Scientist: A leucine on one strand of the target sits among the nanobody's framework, CDR1 and CDR2 side chains. The target is pyrimidine/purine nucleoside phosphorylase from Pseudomonadota, with this sequence: MPRWLKKTLGVILPTDKPLTFETHVSEKIEIISGKCFIKRDQSEETEVYHPGEFFTVPANSRFNMQSTEVVDYICHLE

The starting nanobody is: QVQLQESGGGLVQAGGSLRLSCAAAGRTDSIYQVGWFRQAPGKEREFVGTMQLDSGRTYYADSVKGRFIISRDNAKNTVYLQMNSLKPEDTAVYYCAAVGRGYYGSLQDLYWGQGTQVTVSS

A model of the two together, with the target as the first chain:
Amino acid sequence: MPRWLKKTLGVILPTDKPLTFETHVSEKIEIISGKCFIKRDQSEETEVYHPGEFFTVPANSRFNMQSTEVVDYICHLE
Amino acid sequence: QVQLQESGGGLVQAGGSLRLSCAAAGRTDSIYQVGWFRQAPGKEREFVGTMQLDSGRTYYADSVKGRFIISRDNAKNTVYLQMNSLKPEDTAVYYCAAVGRGYYGSLQDLYWGQGTQVTVSS
Repeated sequence: MPRWLKKTLGVILPTDKPLTFETHVSEKIEIISGKCFIKRDQSEETEVYHPGEFFTVPANSRFNMQSTEVVDYICHLE
Repeated sequence: QVQLQESGGGLVQAGGSLRLSCAAAGRTDSIYQVGWFRQAPGKEREFVGTMQLDSGRTYYADSVKGRFIISRDNAKNTVYLQMNSLKPEDTAVYYCAAVGRGYYGSLQDLYWGQGTQVTVSS
């Protein structure tokens, strides 16, 4: 399957500290269930995403994800 | 590159106990969290609990808090779910999941076991 057609299912589990992710390609993250908190590198703003919402992360970037509940998400690789 | 196998399921009377095991094989060095989920017939998969492997800290769903305990044996690459005071509503297939650092642009690598049936009779 070509990489640009890939979708991956992910899970963010509750944690005391944010999880840091690094991207190698542009990614679209779609929230399926749970409330997710996002902090982008070099930003002081915390973004909140709910089920049915999505956000995009550029290639070669860092961001944090955190939640106090289980978050199911789909990662769309571009 | 990681294989998970659950075991320890079975039939038990309400009020009873079972201990489930989740044995991991393969490249387990990138795994930083393990979780337990369950799925009853006709229902969506439900989170049960998780353990962060670096700290041992655990989190549980409200429905099992105080009754279920996650523990591990690092020498055997095995995580356990001790289920006490079981109720008929705990009847489900129980799955373990392992979460590791992602490769090839994905945020994480997520591995699932095959599941083990737990049936709690009245």

Colleague: That is target Leu13, numbering each chain sequentially rather than by an antibody scheme. All the structures and shifts in binding here are computed, not measured.

Scientist: What does Y59W do in the binder's CDR2?

Colleague: The modelled interaction gets stronger, and this becomes the working design. Tyr59 lies against target Pro14, Thr15 and Asp16, hydrogen bonding to the Asp16 backbone. Trp59 keeps only the Pro14 and Thr15 contacts, but binder Gln52 now bonds to Asp16's backbone and side chain, and binder Thr50 reaches Pro14. The larger ring may seat this target loop better.

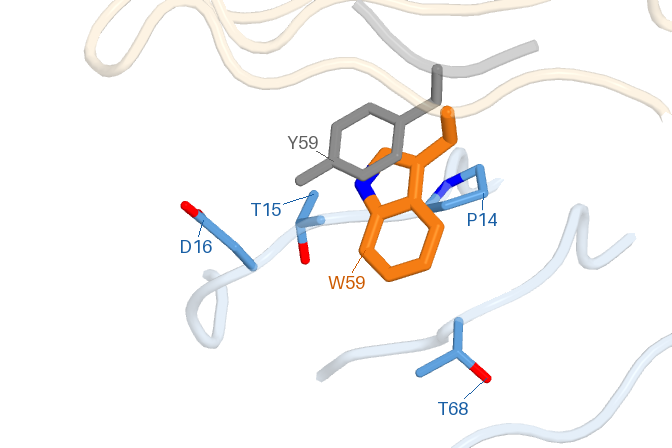
Y59W, with the old side chain gray, the new one orange, and target Pro14, Thr15, Asp16 and Thr68 blue. Each close-up shows one of several predicted models, with close polar atoms joined by dashes; only those that persist from model to model count as bonds in the text.

Scientist: And G35S, in CDR1?

Colleague: That design is less likely to bind, by the model. Gly35 just grazes target Leu13, so there may be little room for a polar side chain, though the serine version has no reliable pose to check.

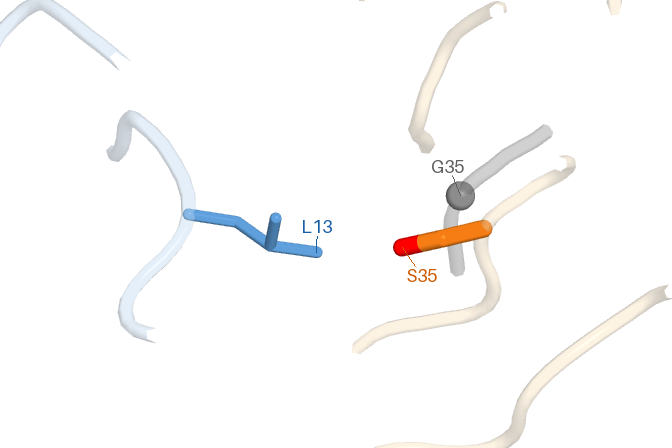
G35S beside target Leu13.

Scientist: What about D54L in CDR2?

Colleague: The modelled interaction gets much weaker. Asp54 forms a salt bridge with target Lys17, which leucine cannot do. The new complex is uncertain, but losing that charge pair is a plausible cause.

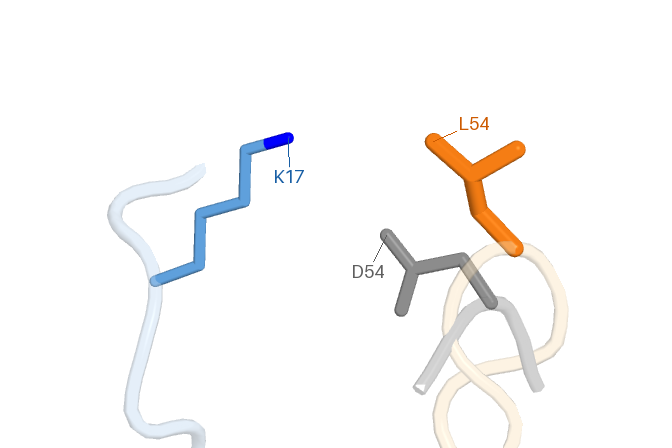
D54L beside target Lys17.

Scientist: How does W59D fare?

Colleague: By the model, binding becomes less likely. Trp59 covers target Pro14 and Thr15, whereas aspartate offers little surface and might repel target Asp16. With no dependable structure, that remains an inference.

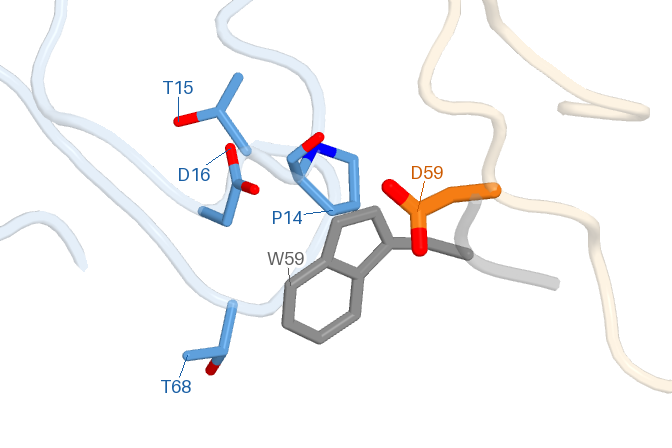
W59D with target Pro14, Thr15, Asp16 and Thr68.

Scientist: In CDR3, what happens with L107T?

Colleague: Predicted binding hardly changes, so the working design keeps leucine. Leu107 nestles against target Phe21, Ile29, Phe63, Met65 and Tyr73, while threonine makes no lasting contact. Other binder residues may compensate: Tyr103 picks up Phe21, and the Ser106 backbone hydrogen bonds to target Glu27.

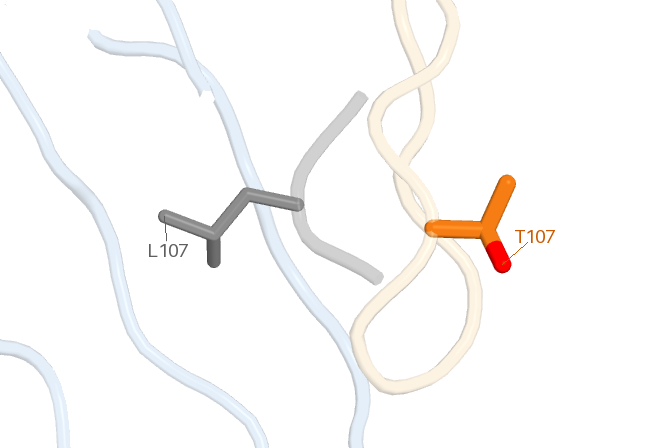
L107T, with the old binder laid onto the new pose.

Scientist: And Q33V in CDR1?

Colleague: This design is far less likely to bind, by the model, and cannot be placed with confidence. Gln33 rests on target Leu13 and hydrogen bonds to the Pro14 backbone. Valine is shorter and lacks the amide, so it probably cannot do both jobs.

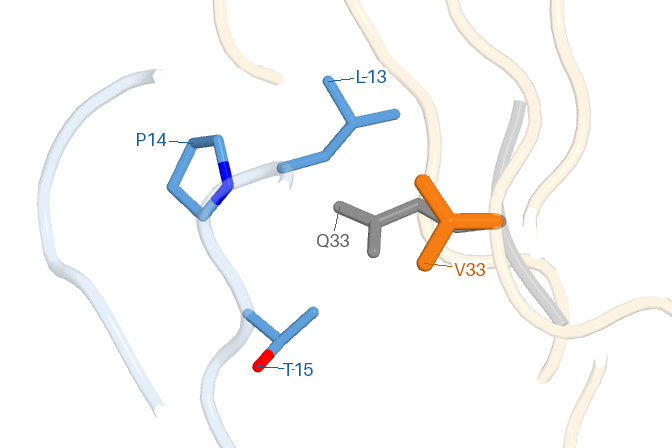
Q33V with target Leu13, Pro14 and Thr15.

Scientist: What comes of R101K in CDR3?

Colleague: The modelled interaction is about as strong as before, and arginine stays. Arg101 hydrogen bonds to the backbone of target Thr20, while lysine finds no steady partner. The salt bridge from binder Arg57 to target Asp16 also goes. The contacts don't explain why these losses are tolerated.

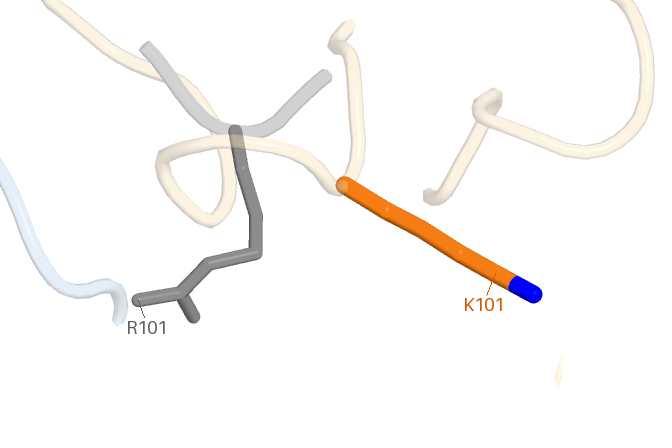
R101K, with the old binder overlaid on the new pose.

Scientist: And Y104G, in the same loop?

Colleague: It is about equally likely to bind, by the model, and is not carried forward. Tyr104 only brushes target His24, so glycine, with no stable contact, probably gives up little. Elsewhere, binder Leu110 gains target Gly10 while binder Thr50 loses target Pro14.

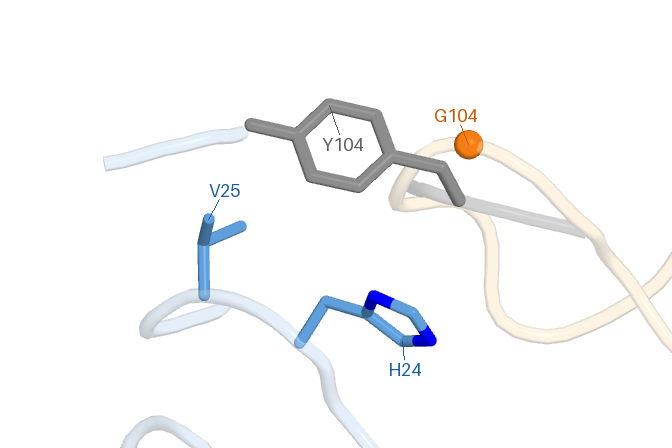
Y104G near target His24 and Val25.

Scientist: What does L110F do, further along CDR3?

Colleague: The modelled interaction holds level, so the working design stands. Both side chains lean on target Val11, and the ring finds no additional partner. Binder Arg57 again loses its salt bridge to target Asp16.

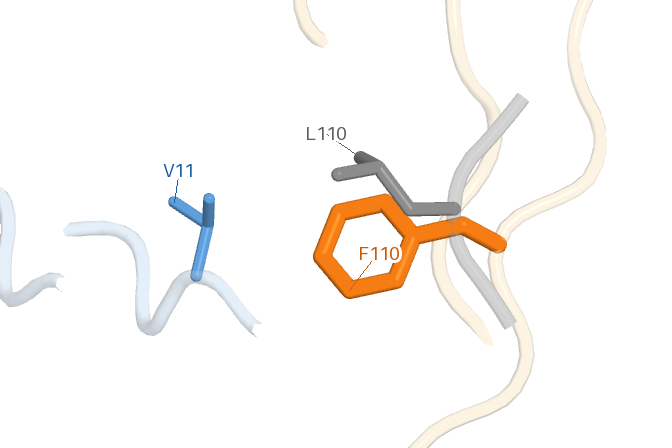
L110F beside target Val11.

Scientist: How about Y32H in CDR1?

Colleague: It weakens the modelled interaction. Tyr32 sits against target Leu19, and a smaller, more polar histidine may cover that hydrophobic side chain less well. No trustworthy pose is available to confirm it.

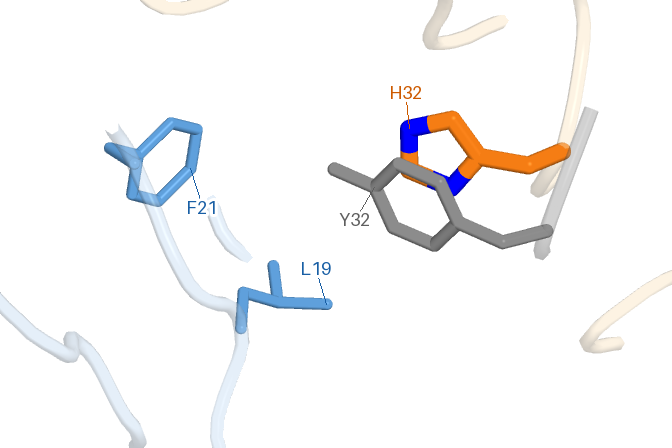
Y32H with target Leu19 and Phe21.

Scientist: And G102T in CDR3?

Colleague: The design is more likely to bind, by the model, and the edit is kept. Gly102 has no consistent contact, whereas threonine lies against target Thr20 and Glu22. That added surface along the strand seems to outweigh a lost hydrogen bond from binder Gln108 to the backbone of target Val11.

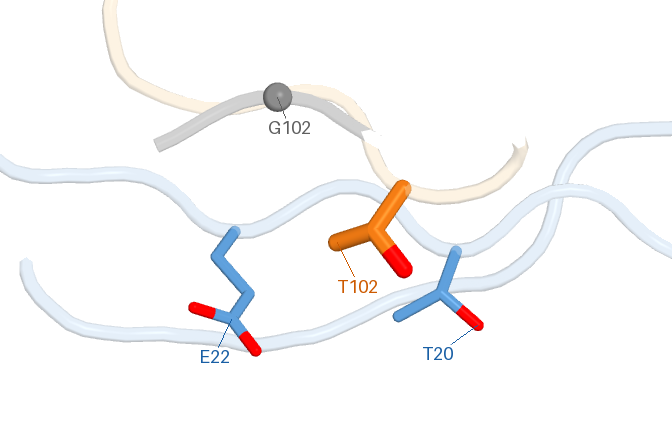
G102T with target Thr20 and Glu22, the old binder laid onto the new pose.

Scientist: What does L107P do from there?

Colleague: The modelled interaction gets much stronger, so proline joins the working design. Leu107, now touching target Phe21 and Tyr73, gives way to a proline against target Thr8, and the backbone of binder Gly105 gains a hydrogen bond to Thr8. Since threonine here made little difference earlier, simply removing leucine is an unlikely explanation. Proline's restricted backbone may favor a loop shape that fits.

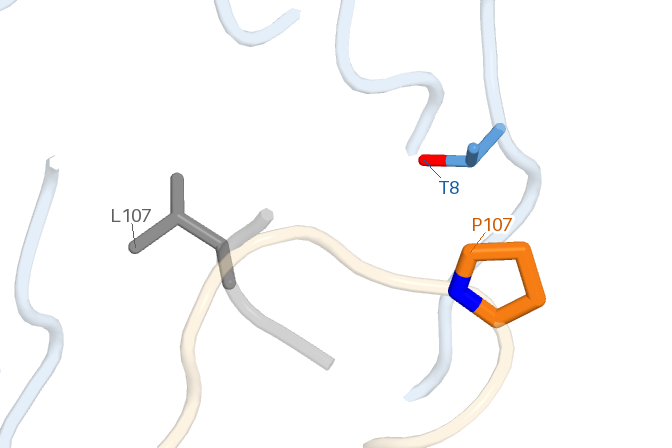
L107P with target Thr8, the old binder superimposed on the new pose.

Scientist: What about L110V?

Colleague: Binding becomes more likely, by the model, and valine is carried forward. In this working design Leu110 only skims target Val11, while Val110 settles against it. Phenylalanine also touched Val11, without benefit in an earlier design, so a compact shape may be what suits the present loop.

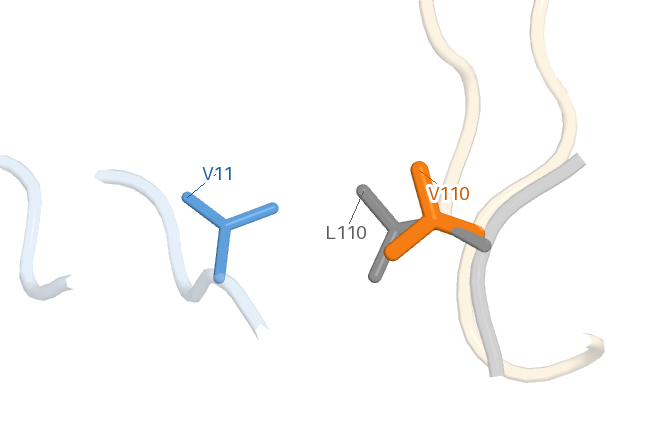
L110V beside target Val11.

Scientist: What happens with W59Y, restoring the starting residue?

Colleague: The modelled interaction becomes far weaker. Trp59 now spans target Pro14, Thr15 and Asp16, but tyrosine holds only Pro14, and the pose shifts. Binder Tyr32 loses a hydrogen bond to Thr15, binder Gln52 loses its bond to the Asp16 backbone, and binder Thr50 leaves Pro14. Binder Pro107 gains target Phe21, Ile29 and Cys75, apparently without making up the difference.

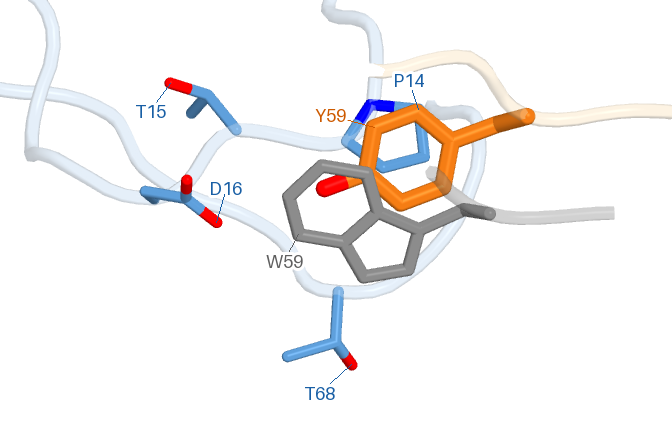
W59Y with target Pro14, Thr15, Asp16 and Thr68.

Scientist: And W59F?

Colleague: That design is much less likely to bind, by the model, and its placement is uncertain. With tyrosine, aspartate and phenylalanine all falling short, the target's Pro14 to Asp16 loop seems to favor tryptophan's broad double ring.

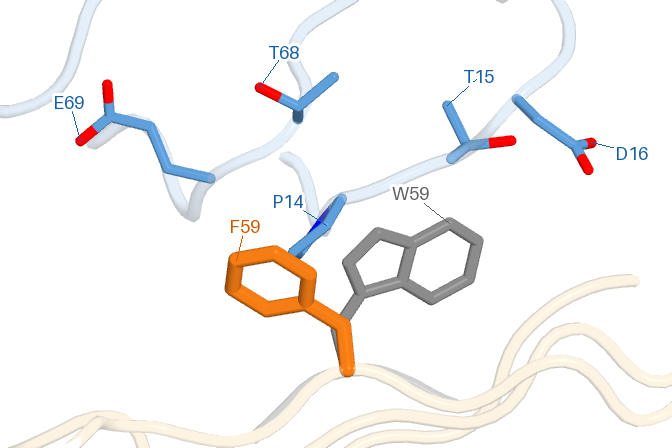
W59F laid onto the earlier design's pose, with target Pro14, Thr15, Asp16, Thr68 and Glu69.

Scientist: How does G105R fare in CDR3?

Colleague: Predicted binding is essentially unchanged, so glycine stays. Gly105 lightly touches target Thr8, Phe21, Glu27 and Cys75. Arginine presses against Phe21, Glu27 and Cys75 and forms a salt bridge with Glu27, but binder Pro107 loses Thr8. The gains and loss may cancel.

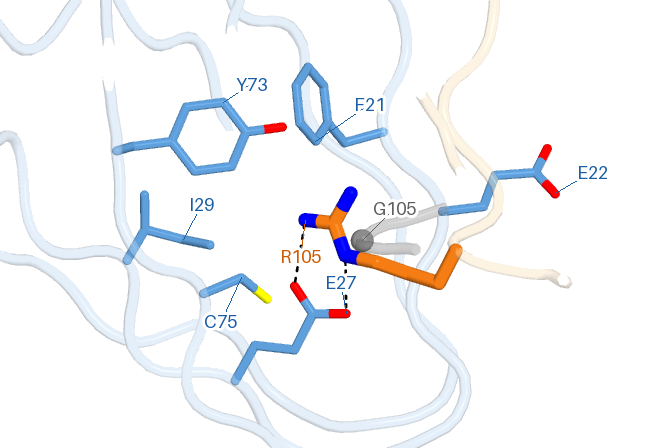
G105R with target residues including Phe21, Glu27 and Cys75.

Scientist: Which design comes out best overall?

Colleague: The one carrying Y59W, G102T, L107P and L110V, which has a confidently predicted interface and a far stronger modelled interaction than the start: QVQLQESGGGLVQAGGSLRLSCAAAGRTDSIYQVGWFRQAPGKEREFVGTMQLDSGRTWYADSVKGRFIISRDNAKNTVYLQMNSLKPEDTAVYYCAAVGRTYYGSPQDVYWGQGTQVTVSS

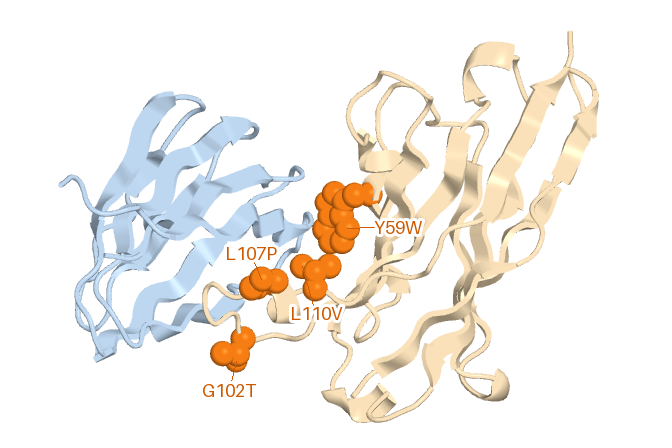
The whole final complex, target pale blue and binder pale orange, with side chains that differ from the start as orange spheres.

Scientist: So what does this target want from a binder?

Colleague: The predictions favor enclosing target Leu13, here with binder Gln33, Phe37, Phe47 and Thr50, while gripping the loop that follows it. For the binder, that means tryptophan at 59 over target Pro14 to Asp16, hydrogen-bonding glutamines at 33 and 52, aspartate at 54 facing target Lys17, and tyrosine at 32 against target Leu19.

In CDR3 they favor threonine at 102 along target Thr20 and Glu22, proline at 107 by target Thr8, and compact valine at 110 on target Val11. Binder Arg101 and Tyr103 pair backbone to backbone with the Thr20 strand, and Tyr103 also lies against target Ile12, Leu19, Phe21 and Tyr73.

The edits tried at binder positions 101, 104 and 105 make little predicted difference, even with a new salt bridge. What the predictions disfavor in the binder is a smaller side chain at 59, a hydrophobic replacement for Gln33 or Asp54, histidine at 32, or serine in place of Gly35.